Client: My target is a bacterial DUF4440 domain-containing protein, possibly just one domain of it: MARASRSARSPRSSRTPMSLRSGPATSRRTGRSLSRARRTPLLFLLLAACAGGVPEDGDRAGVDPASEIDAMLDAHAAYWNAGDLDGFLDAFMDSTVLVGGVGVMRGVAAARARYLQGSWRGGAPASALRFEDVEVYPLGGRPALVLGRYILSDRETGATVGTGHFTVALARTEQGWRIFHDHTTASQ

The starting design is a 63-residue minibinder: MKEYTEEQLKALLIIESIKQIERQIHEDFYNNGNTLFSPEEAKEVLESLAEYKKPLEEKVKNQ

This is the structural model for those sequences.
């Protein structure tokens, strides 16, 4: 799981990771889905659309909100692991609130500044991130709640260097699911 | 001594999370100029949260 980048002891995962959570999405996934290339699959879609008589709406099966949120969380962790702060922060609504051990951060700009001084101080996080024990609760239409654990691991040894629990609230936007409230508690 | 089942403890956690979210949405609406949600979106989200919370509150009510 954790790989890439050098390992250092990640001293304060609690302050930095608001969406740093991982957890086994127990029965929802046995294989890997598509945490990755959205571009490549589009090629076959284009040509098929030209071929003719396709139904105009309902062409694709509806996507379950829990599956969409699982995919969003996978991408969020993948951006952390790739050291892509912009991609990582794209998971949040601009006016998100993050609650953690150092208090409350309001807005993505404040969060960006904190990450640059913390986990991204060396240009990328020293530890790998994954989520475990993830439970997704669609709350009727636009909002959803996610509970889970995050695990930070040394990239070379795989040893756990930080853990905690999170609760995140998401809203469905035109751009997909976005986090607007993140409450993170580091384990001691 | 209060004794909650595992199901009730989970419901309490979700209820508290929803309350935090409701406070944030209210503060944005009344104090921050709707920077998080438009007035229409805030109403929609708050209604969903309230409806979801109701049966959870009943589940934990007797303690």
């Amino acid at each position: 799981m954790a790989r890439a980048s050098r390992s250092a002891r990640s001293p304060r995962s609690s302050r930095t990771p608001m969406s740093l959570r991982s957890g086994p999405a127990t029965s929802r996934r046995t294989g890997r889905s598509l945490s990755r290339a959205r571009r490549t699959p589009l090629l076959f879609l284009l040509l098929a659309a030209c071929a003719g008589g396709v139904p105009e709406d309902g062409d694709r099966a509806g996507v379950d909100p829990a599956s969409e949120i699982d995919a969003m969380l996978d991408a969020h962790a993948a951006y952390w692991n790739a050291g892509d702060l912009d991609g990582f922060l794209d998971a949040f609504m601009d006016s998100t609130v993050l609650v953690g051990g150092v208090g409350v951060m309001r807005g993505v700009a404040a969060a960006r500044a904190r990450y640059l001084q913390g986990s991204w101080r060396g240009g990328a996080p020293a530890s790998a991130l994954r989520f475990e024990d993830v439970e997704v609760y669609p709350l009727g239409g636009r909002p959803a709640l996610v509970l889970g654990r995050y695990i930070l691991s040394d990239r070379e040894t795989g040893a756990t260097v930080g853990t905690g629990h999170f609760t995140v609230a998401l809203a469905r936007t035109e751009q997909g699911w976005r986090i607007f409230h993140d409450h993170t508690t580091a384990s001691q | 001594m209060k004794e909650y089942t595992e199901e009730q403890l989970k419901a309490l956690l979700i209820i508290e999370s929803i309350k935090q979210i409701e406070r944030q949405i209210h503060e944005d609406f009344y104090n921050n100029g709707n920077t998080l949600f438009s007035p229409e979106e805030a109403k929609e989200v708050l209604e969903s949260l309230a409806e979801y919370k109701k049966p959870l509150e009943e589940k934990v009510k007797n303690q």

Where does it sit?

Consultant: Its two helices and connecting loop cover target strands bearing Tyr137, Leu145, Phe180 and His181, plus loops around Met93 and Arg142. All structures and binding effects here come from computation, not experiment. Each candidate is compared with the template, the best design so far. Mutations are in the binder, and the residues they touch are the target's.

Client: What about p.Leu36Ser with p.Tyr52Phe?

Consultant: Loop residue Leu36 rests on Met93, Ser95 and Phe180; Tyr52, in helix 2, meets Leu139. The pair is predicted to diminish binding sharply. Ser36 keeps Met93 and hydrogen-bonds to Ser95 but leaves Phe180, while Phe52 adds Tyr137 and Leu145. Lost hydrophobic cover on Phe180 may outweigh those gains.

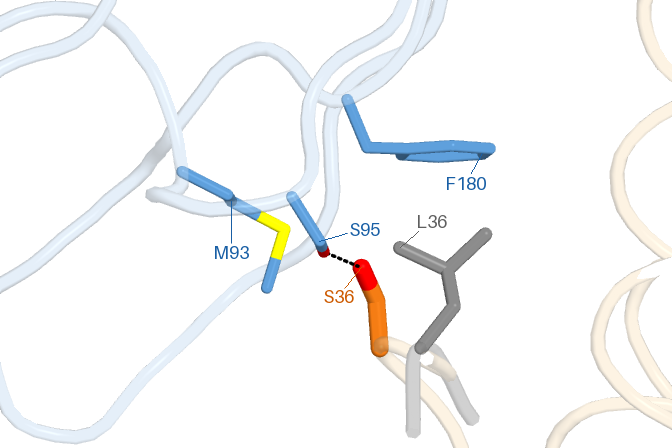
The p.Leu36Ser site near target Met93, Ser95 and Phe180, with the old side chain gray, the new orange and target residues blue. The close-ups each come from a single predicted structure, whose polar contacts are dashed; a bond that most other predictions lack is treated as absent in the text.

Client: And p.Glu27Gln, p.Leu36Ala and p.Val45Leu?

Consultant: Glu27, in helix 1, has no stable partner, Leu36 sits as before, and Val45, in helix 2, touches Arg142 and Pro143. This candidate is far inferior by the score. The binder shifts: Gln27 grazes Arg106, Ala36 retains only Met93, and Leu45 only Pro143. Shortening residue 36 is again a suspect, though not an isolated one.

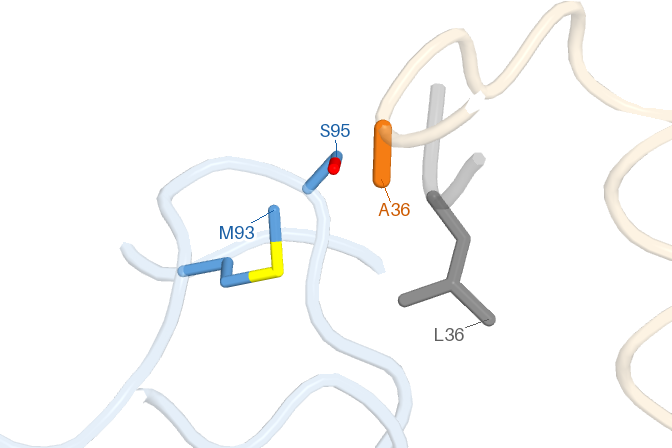
The p.Leu36Ala site beside target Met93 and Ser95.

Client: How do p.Leu36Val and p.Glu41Leu fare?

Consultant: Leu36 covers the Met93 and Phe180 patch; Glu41, in helix 2, forms a salt bridge with Arg142. Together they are predicted to diminish binding greatly. No reliable pose emerges, so I can only infer that a shorter side chain, the missing charge, or both hurt.

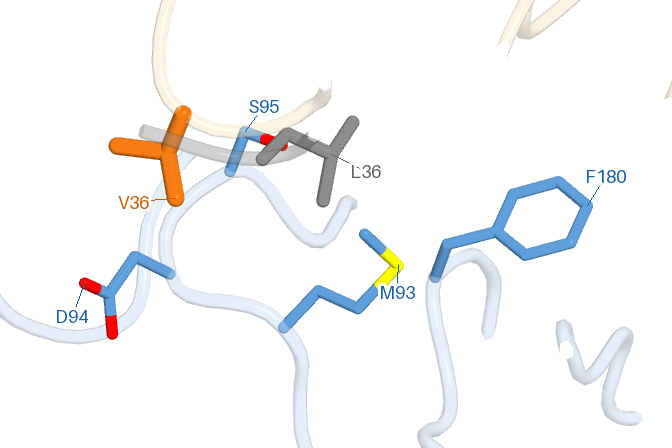
The p.Leu36Val site with target Met93, Asp94, Ser95 and Phe180.

Client: What about p.Ile14Leu with p.Leu36Ile?

Consultant: Ile14, in helix 1, lies against Tyr137 and Leu145, and Leu36 against Met93, Ser95 and Phe180. The candidate is superior by the score and becomes the template. Leu14 moves to Leu147. Ile36 keeps Met93 and Phe180, and its backbone hydrogen-bonds to Arg142. The binder's Ser17 also gains a hydrogen bond to Thr167. Reshaping these side chains without losing hydrophobic bulk probably seats the binder better.

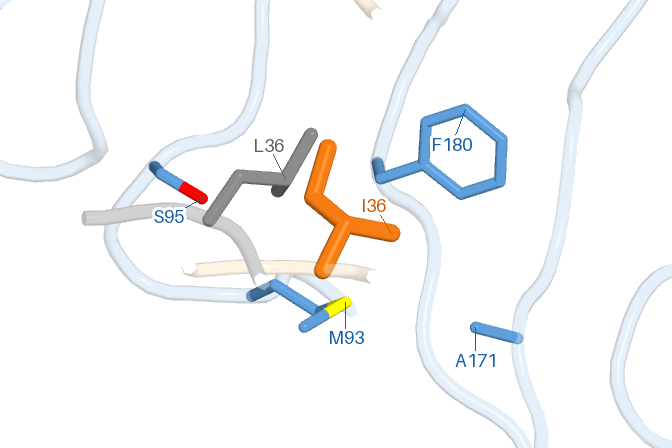
The p.Leu36Ile site among target Met93, Ser95, Ala171 and Phe180.

Client: And p.Leu13Val with p.Ile21Val?

Consultant: Both are in helix 1: Leu13 touches His165 and Thr167, while Ile21 touches Ala169, Phe180 and His181. Predicted binding is much diminished. Val13 has no lasting contact, Val21 keeps all its partners, and the binder's Ser17 and Gln20 lose contacts with His183. Trimming both together may loosen this helix, which needn't condemn either alone.

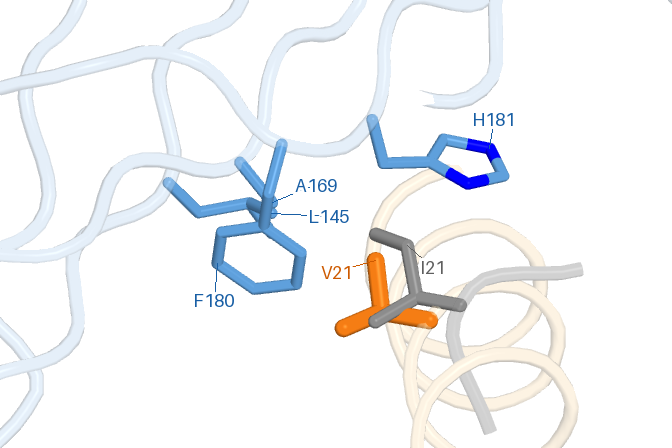
The p.Ile21Val site with target Leu145, Ala169, Phe180 and His181.

Client: What happens with p.Gln20Glu and p.Ile25Val?

Consultant: In helix 1, Gln20 lies against Val99, His181 and His183, hydrogen-bonding to His181; Ile25 touches Phe180. By the score, the result is markedly inferior. Glu20 hydrogen-bonds to both histidines but leaves Val99, and Val25 still reaches Phe180. The contacts hardly explain the size of the drop, though burying a charge could be costly.

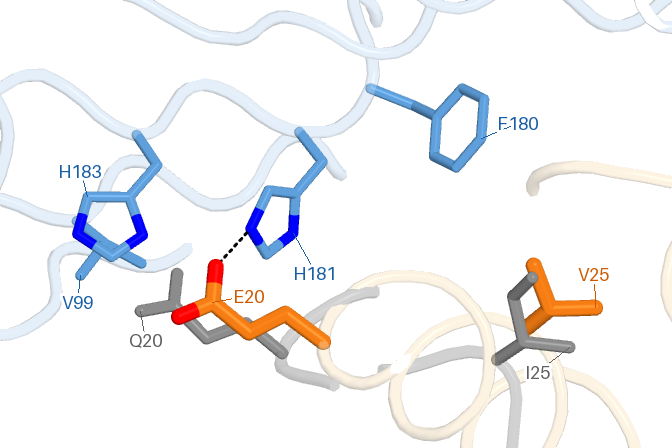
The p.Gln20Glu and p.Ile25Val sites near target Val99, Phe180, His181 and His183.

Client: What of p.Lys10Gln, p.Ile18Asn and p.Phe37Tyr?

Consultant: On helix 1, Lys10 pairs with Glu135 and touches Leu147, while Ile18 meets Leu145. In the loop, Phe37 nestles among Arg142, Pro143, Ala171 and Phe180. The trio is predicted to diminish binding severely, and there is no trustworthy pose. Removing a salt bridge or putting polar groups into hydrophobic contacts could each be responsible.

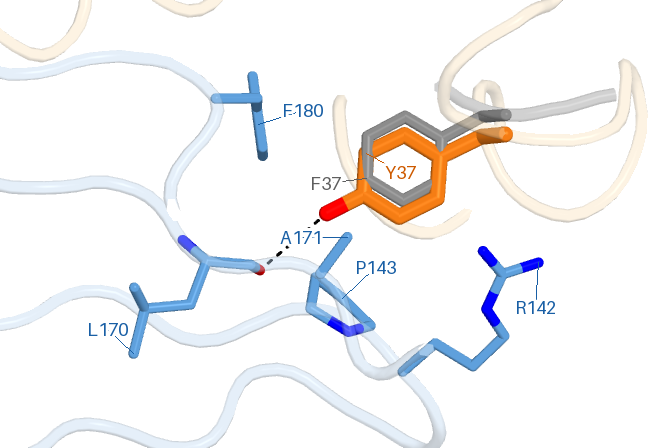
The p.Phe37Tyr site among target Arg142, Pro143, Leu170, Ala171 and Phe180.

Client: How about p.Gln24Phe with p.Glu27Trp?

Consultant: Gln24, in helix 1, touches Val97, Phe180 and His181 and hydrogen-bonds to the Phe180 backbone. Glu27 now has a salt bridge to Arg106. The score rates this candidate far inferior. Phe24 keeps Val97 and Phe180 but cannot make that hydrogen bond, and Trp27 only brushes Arg106. Aromatic bulk seems a poor substitute for those polar links.

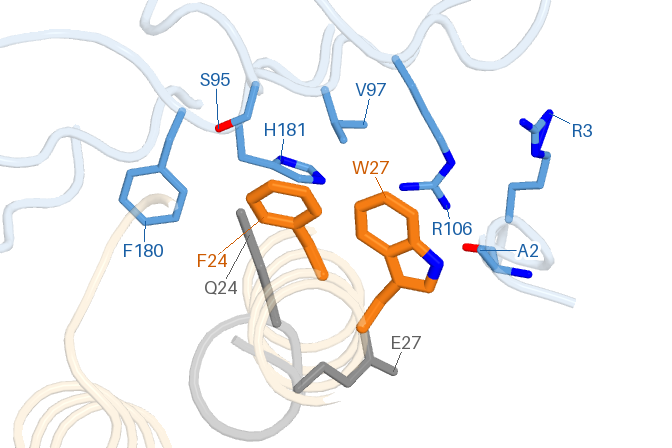
The p.Gln24Phe and p.Glu27Trp sites, with target residues including Val97, Arg106, Phe180 and His181.

Client: And p.Leu13Val, p.Val45Ile and p.Ser48Asn?

Consultant: Leu13 contacts His165 and Thr167. In helix 2, Val45 touches Pro143 and Ser48 skims Leu139. These mutations are predicted to boost binding, so all three enter the template. Val13 holds His165, Ile45 spans Leu139 and Pro143, and Asn48 rests on Leu139 and hydrogen-bonds to its backbone. The binder's Glu6 gains a hydrogen bond to His165. Since Val13 also appears in a much poorer candidate, the closer fit around Leu139 is the likelier cause.

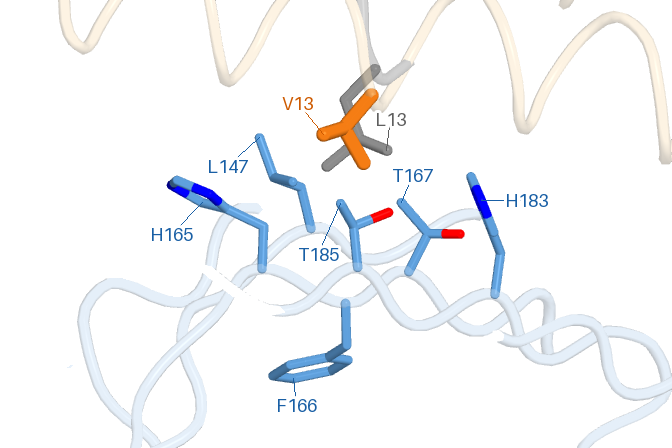
The p.Leu13Val site, with target residues including Leu147, His165, Thr167 and His183.

Client: What do p.Glu6Ser and p.Asn48Phe do?

Consultant: Glu6, in helix 1, hydrogen-bonds to His165, and Asn48 to the Leu139 backbone. The prediction is that they diminish binding substantially. The binder repositions, Ser6 finds no regular partner, and Phe48 lies on Leu139 and Gly140. That added packing apparently cannot replace the hydrogen bonds.

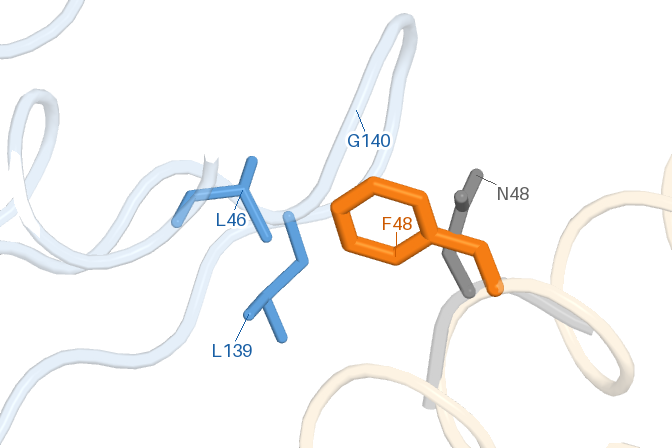
The p.Asn48Phe site near target Leu46, Leu139 and Gly140.

Client: What about p.Lys10Arg with p.Glu41Lys?

Consultant: Lys10 pairs with Glu135 and touches Leu147 and His165; Glu41 pairs with Arg142. The outcome is strongly inferior by the score, with no dependable pose. Arg10 keeps its charge, whereas Lys41 would put a positive charge beside Arg142. Repulsion is plausible, but arginine's bulk might also matter.

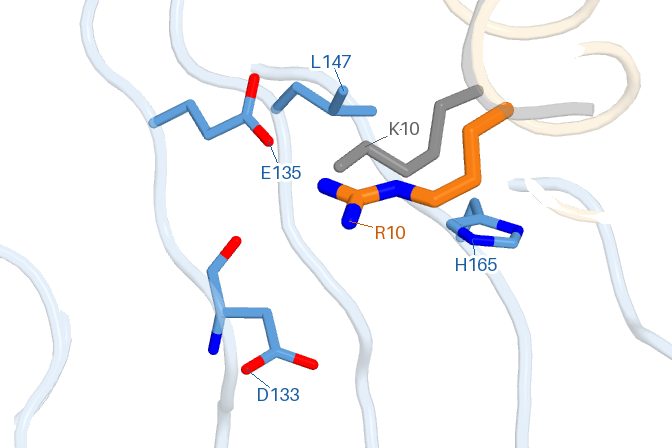
The p.Lys10Arg site, overlaid on the template's pose, near target Asp133, Glu135, Leu147 and His165.

Client: And p.Gln20Met with p.Gln24Asn?

Consultant: Gln20 hydrogen-bonds to His181 and Gln24 to the Phe180 backbone, while they touch Val99 and Val97 respectively. Binding is predicted to diminish steeply. Met20 keeps Val99 and His183 but loses His181, and Asn24 scarcely reaches its neighbors. Methionine lacks the amide and asparagine is shorter, suggesting that both polarity and reach matter here.

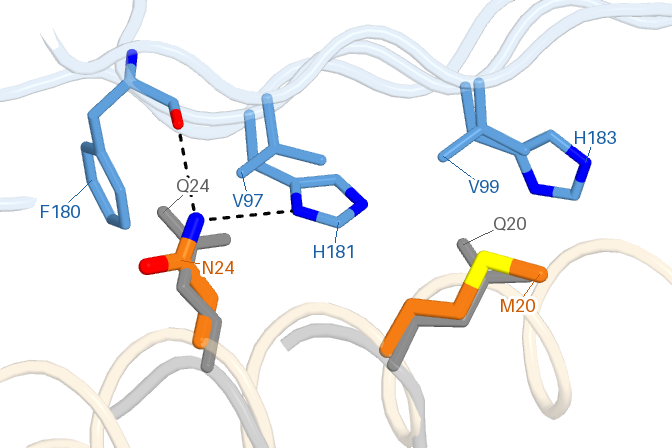
The p.Gln20Met and p.Gln24Asn sites with target Val97, Val99, Phe180, His181 and His183.

Client: How do p.Leu9Ile and p.Leu56Ala compare?

Consultant: Leu9, in helix 1, just grazes His165, and Leu56, in helix 2, makes no persistent target contact. This candidate is superior by the score and takes over as the template. Ile9 still only grazes His165, Ala56 remains without a partner, and the binder's Lys10 and Leu14 lose some packing. The contacts don't explain the gain.

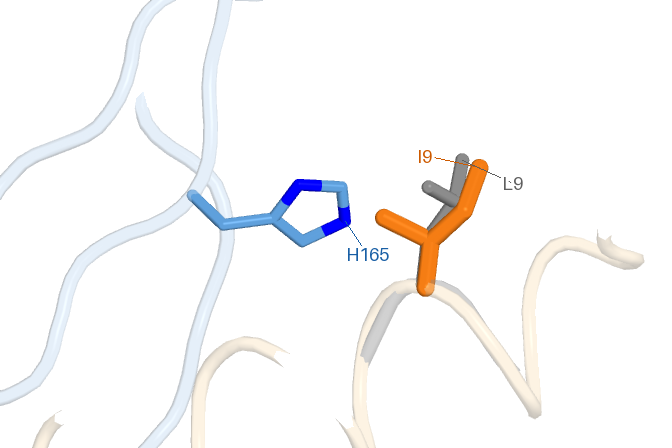
The p.Leu9Ile site beside target His165.

Client: What about p.Ile21Met with p.Phe37Ala?

Consultant: Ile21 now touches Leu145, Ala169 and His181; Phe37 sits among Arg142, Pro143, Ala171 and Phe180. The change is predicted to diminish binding heavily. Met21 keeps the same partners, but Ala37 holds none, and the binder's Ile36 slips off Met93. Removing the aromatic ring probably does most of the damage.

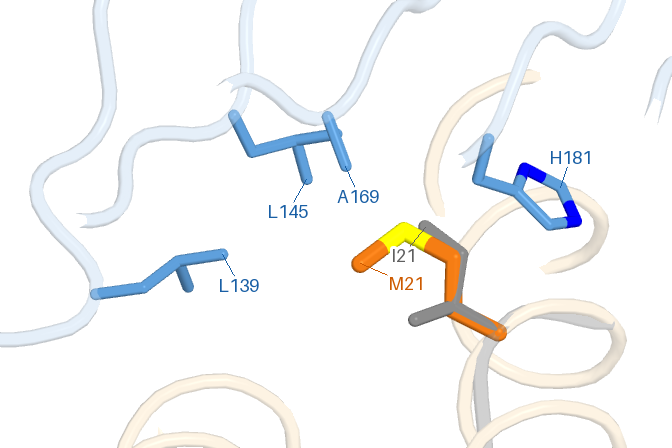
The p.Ile21Met site with target Leu139, Leu145, Ala169 and His181.

Client: And p.Ile21Val, p.Pro55Ala and p.Lys59Ile?

Consultant: Ile21 meets Leu145, Ala169 and His181, while Pro55 and Lys59, in helix 2, have no consistent partners. The candidate is about level by the score, so the template stays. Val21 touches Phe180 and His181. Outside the main site, Ala55 meets the target's Leu47, and Ile59 its Leu42 and Leu46. These contacts may add little, or merely offset a cost of Val21.

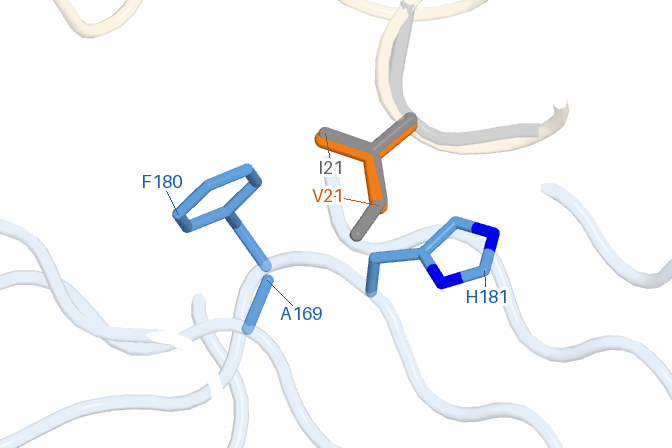
The p.Ile21Val site beside target Ala169, Phe180 and His181.

Client: Which design comes out best overall?

Consultant: The one carrying p.Leu9Ile, p.Leu13Val, p.Ile14Leu, p.Leu36Ile, p.Val45Ile, p.Ser48Asn and p.Leu56Ala. It is far superior to the start by the score, with a confidently predicted interface: MKEYTEEQIKALVLIESIKQIERQIHEDFYNNGNTIFSPEEAKEILENLAEYKKPAEEKVKNQ

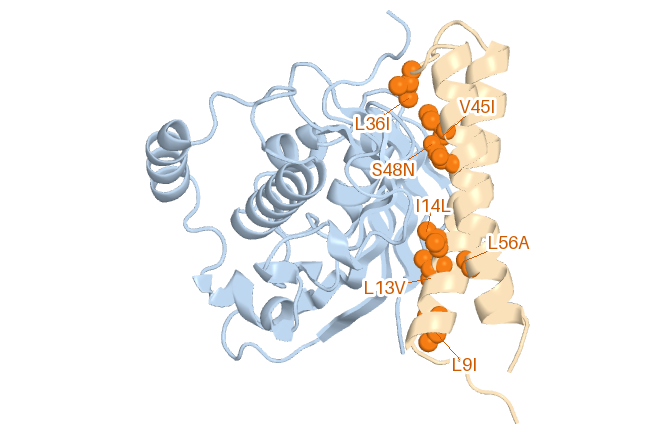
The final complex, with the target pale blue, the binder pale orange and side chains differing from the start as orange spheres.

Client: So what does this target want from a binder?

Consultant: The mutations come in groups, so single positions are inferences. The predictions favor substantial hydrophobic side chains in the binder's loop: Ile36 over Met93 and Phe180, and Phe37 between Pro143, Ala171 and Phe180. Aliphatic Leu14 and Ile21 suit the strands around Leu145, while Ile45, Asn48 and Tyr52 surround Leu139.

They also favor polar groups with the right reach: Gln20 to His181, Gln24 to the Phe180 backbone, Asn48 to the Leu139 backbone, Ser17 to Thr167 and Glu6 to His165. Lys10 and Glu41 supply charges complementary to Glu135 and Arg142.

They argue against shrinking binder residues 36 or 37, removing or reversing the charge at 41, and trading hydrogen-bonding side chains at 20, 24 or 48 for hydrophobic bulk.